User: What surface does this minibinder cover on its target, a DUF4760 domain-containing protein from Polynucleobacter?

Target: MDCNYFTARDWAYLAVSAVTISGGLVAFFWKLRADSKIASYRETIAYIDRHAAELKKGWHKAENQTASAEEIKAFLNRLEQLAGLVNKKAFDNDLVYESFWSYYYYPLQEPKIKVFLEKARINDDAVYSHYLNLANEWSSRISEEETSTSAI

Starting binder: DEEAAERRVRRRAFDLDEDLAQRLRRILEEDEERRRRGGGSSSEADRAFVRAVQRLLARMSRRRRALRVKAKRVLRRARRRSRSSSSSSQ

Predicted structure:
């Protein structure tokens, strides 16, 4: 084909340049991934700090049967929003799991919340779907963790 | 008795959630202070932050798994007692 108008040195410079550029791109993507993780941790922790008291109050009322339908709705809407942020990978799944797992397990055992969810979803199964999908994902995760622990 | 055991197990789970939230806040505060003193962020400070979060998550995961094992034993025992002594506990 087009033969070498380049010397061996010219081809060596091209090869070194390609390796250098490739190394730079790899380093750049590693940096972007690391920065994204750090930002996700900061945003997730800030959210936990800002909203933990609100969620605790909502759960306390739901658990004690003193929550109005509007308060149950607000509680579940917050958890649906949080689940959506985890699903979009804006928040770190592991951080939210360890910090809020209980809010995706115990409310589903409350009859009043089960009835509320059933009614809300009767005509549209997208309503609270992020909450329920995350609860199901984490239920599977717990089952796997228990199997691992039991094997020892 | 069984319901009381279930409430205790549930309360312990939410107490772990709150403990973790408090520890994460301290890690975030330390990260913010390091960034203020360093005039922004540095690679070493960022790695320290990530490592601190990851160590805390590993510790809390172990505590939660241990709590689940203990809770299952407590609940299993409470259920057996409820069945066995249906007429007894006067």
């Amino acid at each position: 084909m087009d033969c070498n108008y380049f010397t061996a040195r010219d081809w060596a410079y091209l090869a070194v340049s390609a390796v250098t550029i490739s190394g730079g791109l790899v380093a750049f993507f590693w940096k972007l991934r690391a920065d994204s993780k750090i930002a996700s941790y900061r945003e997730t922790i800030a959210y936990i700090d800002r909203h933990a008291a609100e969620l605790k109050k909502g759960w306390h009322k739901a658990e004690n049967q003193t929550a109005s339908a509007e308060e149950i709705k607000a509680f579940l809407n917050r958890l649906e929003q949080l689940a959506g942020l985890v699903n979009k990978k804006a928040f770190d799944n592991d951080l939210v799991y360890e910090s809020f797992w209980s809010y995706y397990y115990y409310p589903l055992q409350e009859p009043k919340i089960k009835v509320f969810l059933e009614k809300a979803r009767i005509n549209d199964d997208a309503v609270y779907s992020h909450y329920l999908n995350l609860a199901n994902e984490w239920s599977s995760r717990i089952s796997e963790e228990e199997t691992s622990t039991s094997a020892i | 008795d069984e319901e009381a055991a279930e409430r205790r197990v549930r309360r312990r789970a939410f107490d772990l959630d709150e403990d973790l939230a408090q520890r994460l806040r301290r890690i975030l505060e330390e990260d913010e202070e390091r960034r203020r003193r360093g005039g922004g962020s540095s690679s070493e400070a960022d790695r320290a932050f990530v490592r601190a979060v990851q160590r805390l998550l590993a510790r809390m995961s172990r505590r939660r798994r241990a709590l689940r094992v203990k809770a299952k034993r407590v609940l299993r025992r409470a259920r057996r007692r409820s069945r066995s002594s249906s007429s007894s506990s006067q």

Model: Two binder helices cover a helical face whose hydrophobic residues include target Ile38, Tyr41, Ile45 and Leu95, alongside the stretch from Glu98 to Tyr103 and several charged side chains. All structures and outcomes here are computed, not measured.

User: Characterise the first trial, binder mutations L20F and R25A.

Model: Predicted binding improves. Binder Phe20 keeps leucine's contacts with target Glu98 and Ser99 and also reaches Leu95, while binder Ala25 gives up a salt bridge to target Asp49. The ring may bury more hydrophobic surface, though neither mutation is tested alone. Both enter the running best.

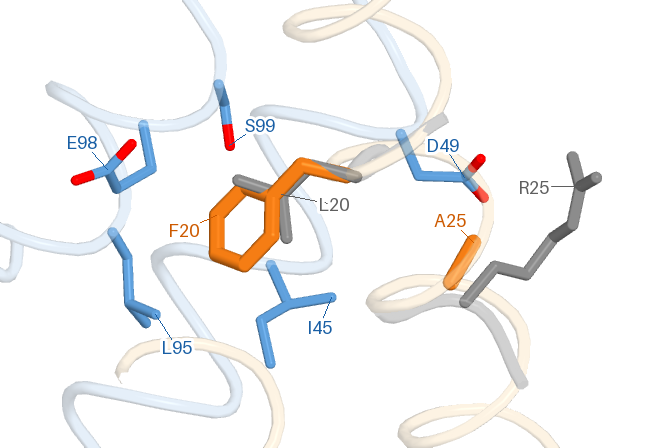
L20F and R25A near target Asp49, Leu95, Glu98 and Ser99, with old side chains gray, new ones orange and target residues blue. In every panel, a dashed line is a polar contact in that particular model; a bond that most other predictions lack is treated as absent in the text.

User: Estimate whether A25G with R65F improves, impairs or maintains binding.

Model: It likely maintains it. Binder Gly25 only grazes target Asp49, and binder Phe65 settles against target Thr149, where arginine merely brushed Glu145. Neither is kept.

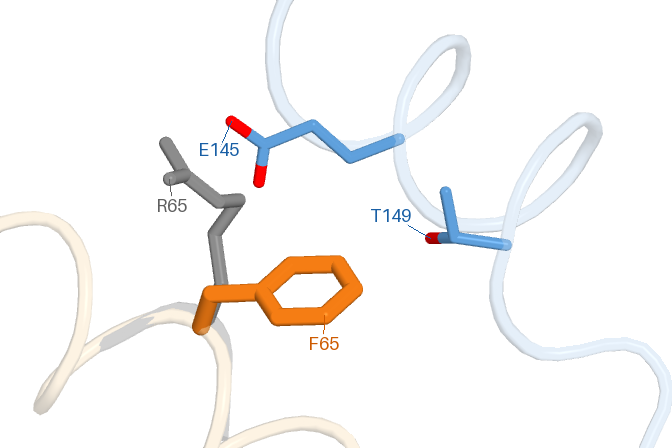
R65F beside target Glu145 and Thr149.

User: Do F49Y and L57K weaken binding?

Model: Yes, in the prediction. Binder Tyr49 hydrogen-bonds to the backbone of target Arg42 but loses Ile45. Binder Lys57 forms a salt bridge with target Asp94 but leaves Glu98. The new polar bonds may not repay the lost packing.

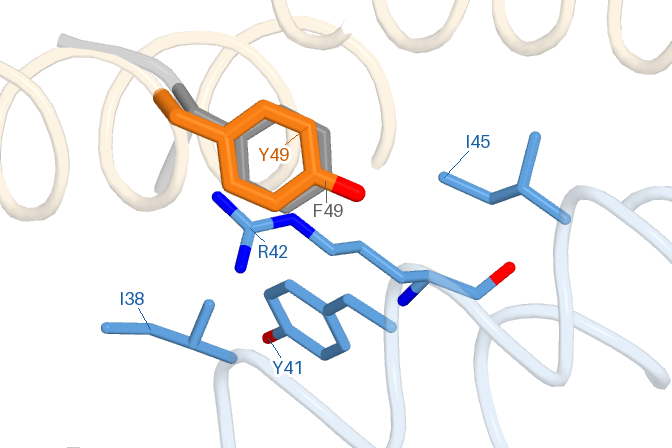
F49Y among target Ile38, Tyr41, Arg42 and Ile45.

User: Characterise the outcome of V50W with R64N.

Model: Predicted binding is about unchanged. The bulkier binder Trp50 adds contact with target Lys37. Binder Asn64 hydrogen-bonds to target Glu98 but loses arginine's salt bridge there and its packing against Tyr97 and Trp101. Gains and losses may cancel, and the running best stands.

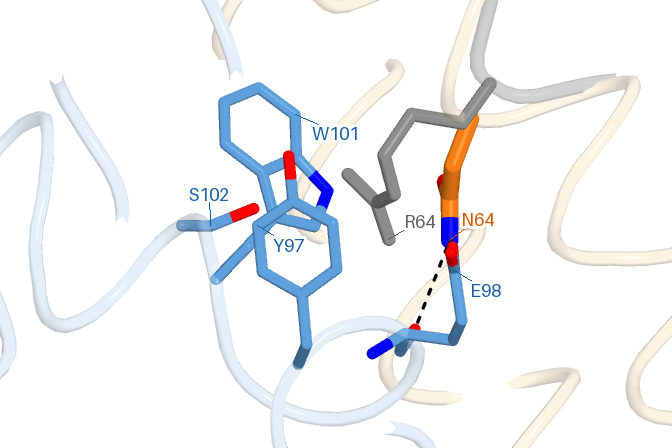
R64N near target Tyr97, Glu98 and Trp101.

User: What is your estimate for R10W with F49R?

Model: They likely impair binding severely. Binder Arg10 had paired with target Glu63, and binder Phe49 had nestled among target Ile38, Tyr41, Arg42 and Ile45. The variant cannot be placed reliably, so its contacts are unknown, but burying a charge beside target Arg42 could be costly.

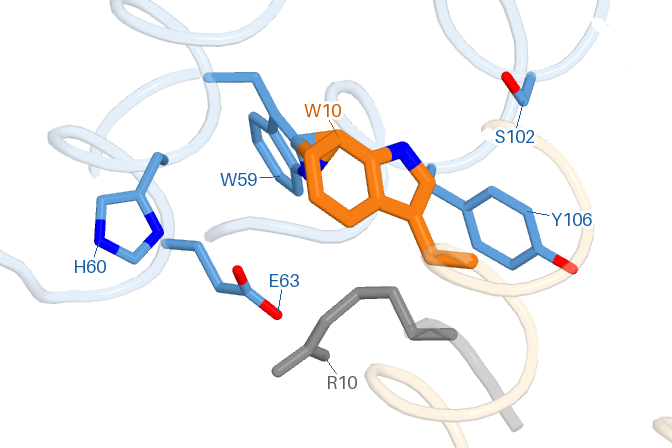
R10W near target Trp59, Glu63 and Tyr106.

User: Do F20P and F49E weaken binding?

Model: Yes, the predicted loss is large, again without a trustworthy bound arrangement. Both aromatic rings go: proline may distort the binder's first helix, and glutamate poorly suits the target's isoleucines. Either could be responsible.

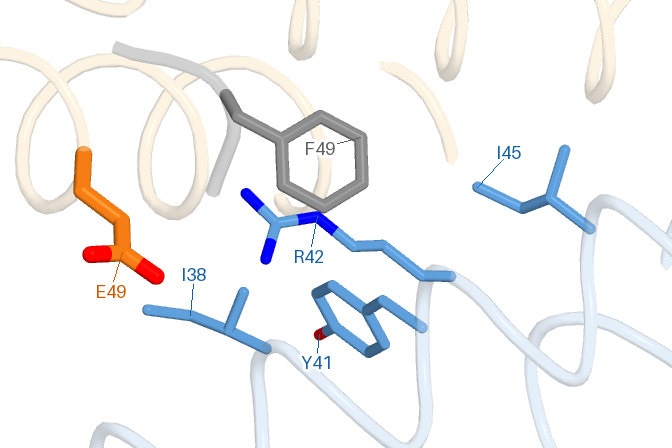
F49E, laid onto the earlier design's pose, among target Ile38, Tyr41, Arg42 and Ile45.

User: How would you characterise A25S with L57I?

Model: Modelled binding is impaired. Binder Ser25 gains a hydrogen bond to target Asp49, while binder Ile57 keeps target Asp94 and Leu95 but loses Glu98. Lysine lost that contact too, so leucine's shape may matter, though both came with another mutation.

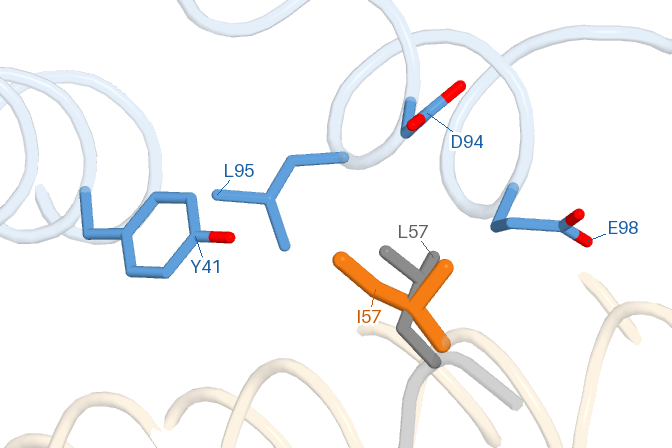
L57I beside target Asp94, Leu95 and Glu98.

User: Estimate the effect of D17E with A21R.

Model: They likely improve binding. Binder Glu17, one carbon longer than aspartate, keeps the hydrogen bonds to target Ser102 and adds one to the backbone of Trp101. Where alanine hardly reached, binder Arg21 lies against target Ile48, Ser99 and Phe100 and bonds to the Ser99 backbone. Extra reach plausibly lets these side chains satisfy exposed backbone groups. Both join the running best.

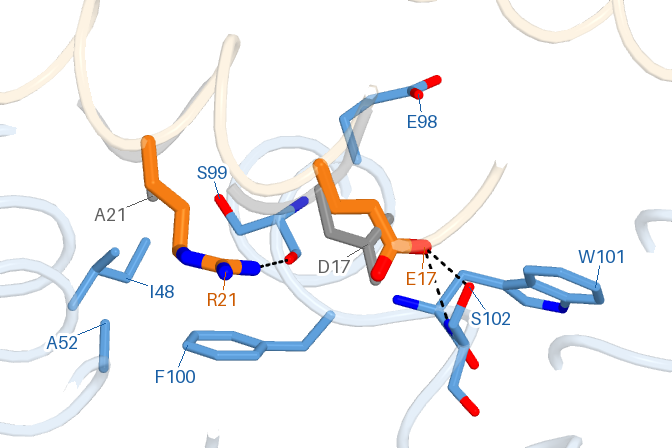
D17E and A21R near target Ile48, Ser99, Phe100, Trp101 and Ser102.

User: Do R21Q and L28I weaken binding?

Model: No, predicted binding looks unaffected. Binder Gln21 retains the bond to target Ser99 but loses Phe100, and binder Ile28 retains target Arg42 and Ile45 but loses Ala46. Those two contacts appear dispensable. Neither mutation is kept.

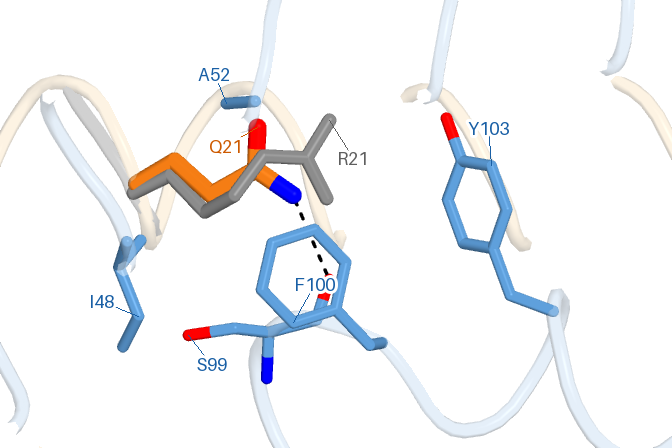
R21Q near target Ile48, Ser99 and Phe100.

User: Characterise the trial of R10K with R35F.

Model: Computed binding is essentially unchanged. Binder Lys10, still positive, preserves the salt bridge to target Glu63. Binder Phe35 removes a like charge near target Arg42 but makes no lasting contact, perhaps an even trade. The running best stays.

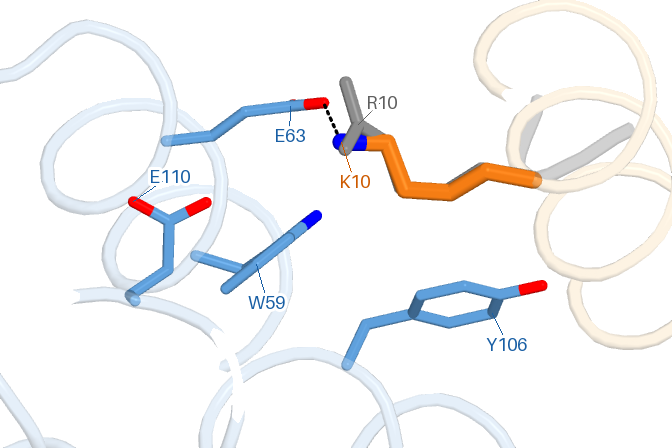
R10K beside target Glu63 and Tyr106.

User: Would R21N with K72R improve, impair or maintain binding?

Model: They likely maintain it. Binder Asn21 loses target Phe100 yet still hydrogen-bonds to Ser99, and binder Arg72 pairs with target Glu146 as lysine did. Similar chemistry seems to suffice, and neither is adopted.

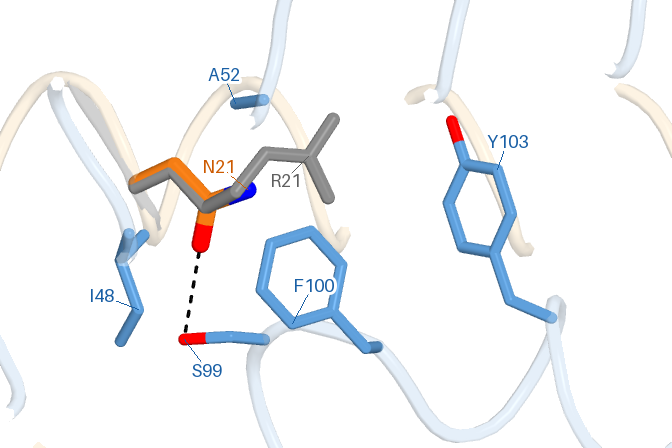
R21N near target Ile48, Ser99 and Phe100.

User: Do F20I and R21V weaken binding?

Model: No, it looks about the same in the prediction. Binder Ile20 keeps only target Glu98, and binder Val21 touches target Ile48 and Ala52 without the Ser99 hydrogen bond. The contacts do not explain why this costs so little. The binder retains Phe20 and Arg21.

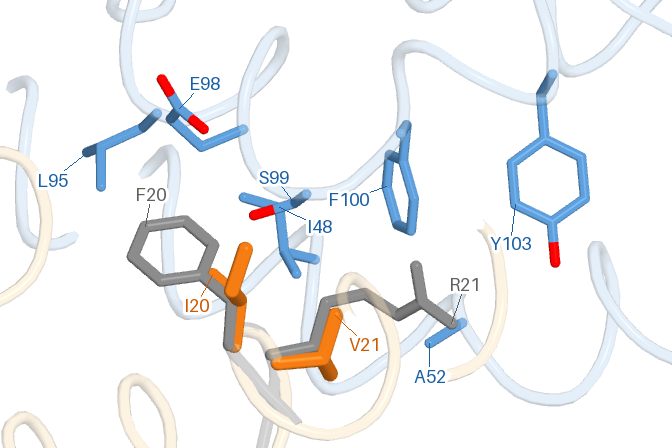
R21V and F20I near target Ile48, Ala52, Leu95 and Glu98.

User: Characterise D46S with S61R.

Model: Little change in binding is expected. Binder Ser46 loses aspartate's salt bridge to target Arg42. Binder Arg61 gains one with target Asp94, though close to the target's positive Arg141. These effects may offset each other, and neither mutation carries forward.

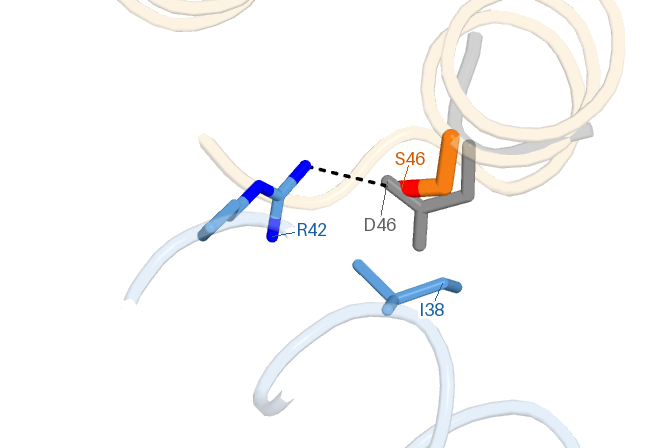
D46S beside target Ile38 and Arg42.

User: Estimate the outcome of E17M with R35W.

Model: They likely impair binding. Binder Met17 lies along target Ser99 through Tyr103 but loses glutamate's hydrogen bonds to Trp101 and Ser102. Binder Trp35 leaves target Arg42 and finds no stable partner. Since phenylalanine did likewise in a neutral trial, the lost hydrogen bonds are the likelier cause.

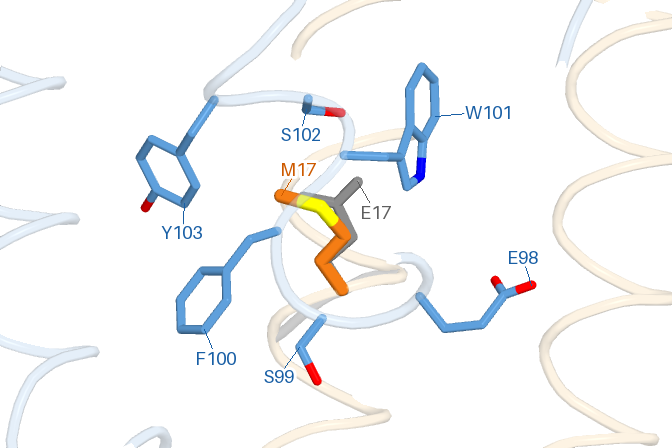
E17M near target Ser99, Trp101, Ser102 and Tyr103.

User: Do M60P and R64S weaken binding?

Model: No, modelled binding holds roughly steady. Binder Ser64 hydrogen-bonds to target Glu98 without arginine's salt bridge, and binder Arg68 picks up packing against target Tyr97, perhaps compensating. Binder Met60 had scarcely touched the target, but the contacts leave the tolerance of a helix-straining proline unexplained. Neither is kept.

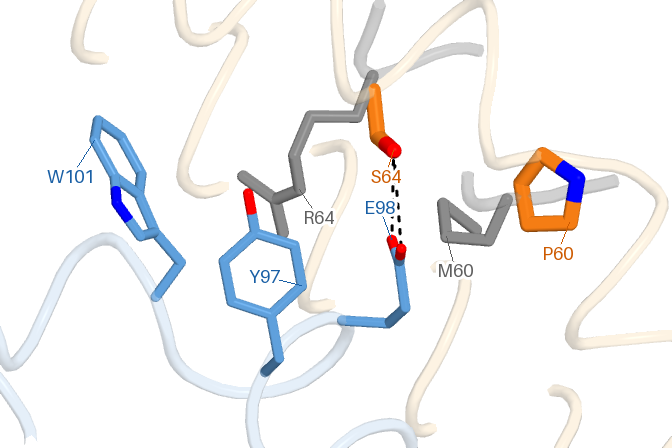
R64S and M60P near target Tyr97, Glu98 and Trp101.

User: Which design is best overall?

Model: The one carrying D17E, L20F, A21R and R25A, which has a confidently modelled interface and is predicted to bind better than the start.

Final binder: DEEAAERRVRRRAFDLEEDFRQRLARILEEDEERRRRGGGSSSEADRAFVRAVQRLLARMSRRRRALRVKAKRVLRRARRRSRSSSSSSQ

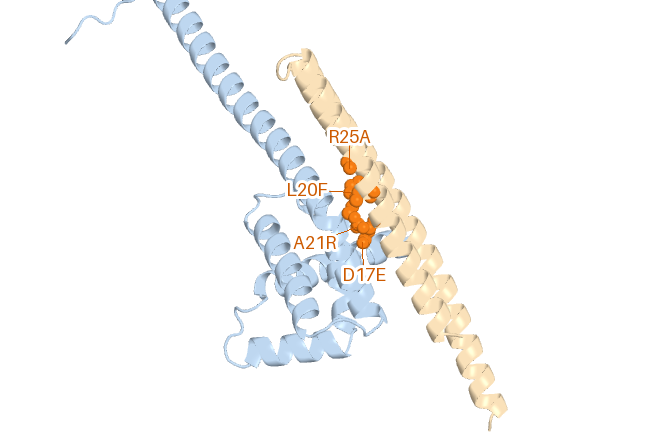
The final complex, with the target pale blue, the binder pale orange and side chains that differ from the start as orange spheres.

User: What does this target want from a binder?

Model: The predictions favor phenylalanine at binder position 49, against target Ile38, Tyr41 and Ile45; leucine at binder 57, against target Leu95 and Glu98; and a hydrogen-bond acceptor with glutamate's reach at binder 17, facing target Trp101 and Ser102. Each preference is inferred from paired mutations.

Binder Phe20 and Arg21 arrive in improving pairs, yet position 20 tolerates isoleucine and 21 accepts several smaller side chains. Either lysine or arginine serves at binder 10 and 72, opposite target Glu63 and Glu146. Binder Phe14, Leu24 and Val53 supply further hydrophobic packing but are untested.

The predictions argue against polar or charged replacements at binder 49, proline at 20, lysine or isoleucine at 57, and trading the hydrogen bonds at 17 for hydrophobic contact.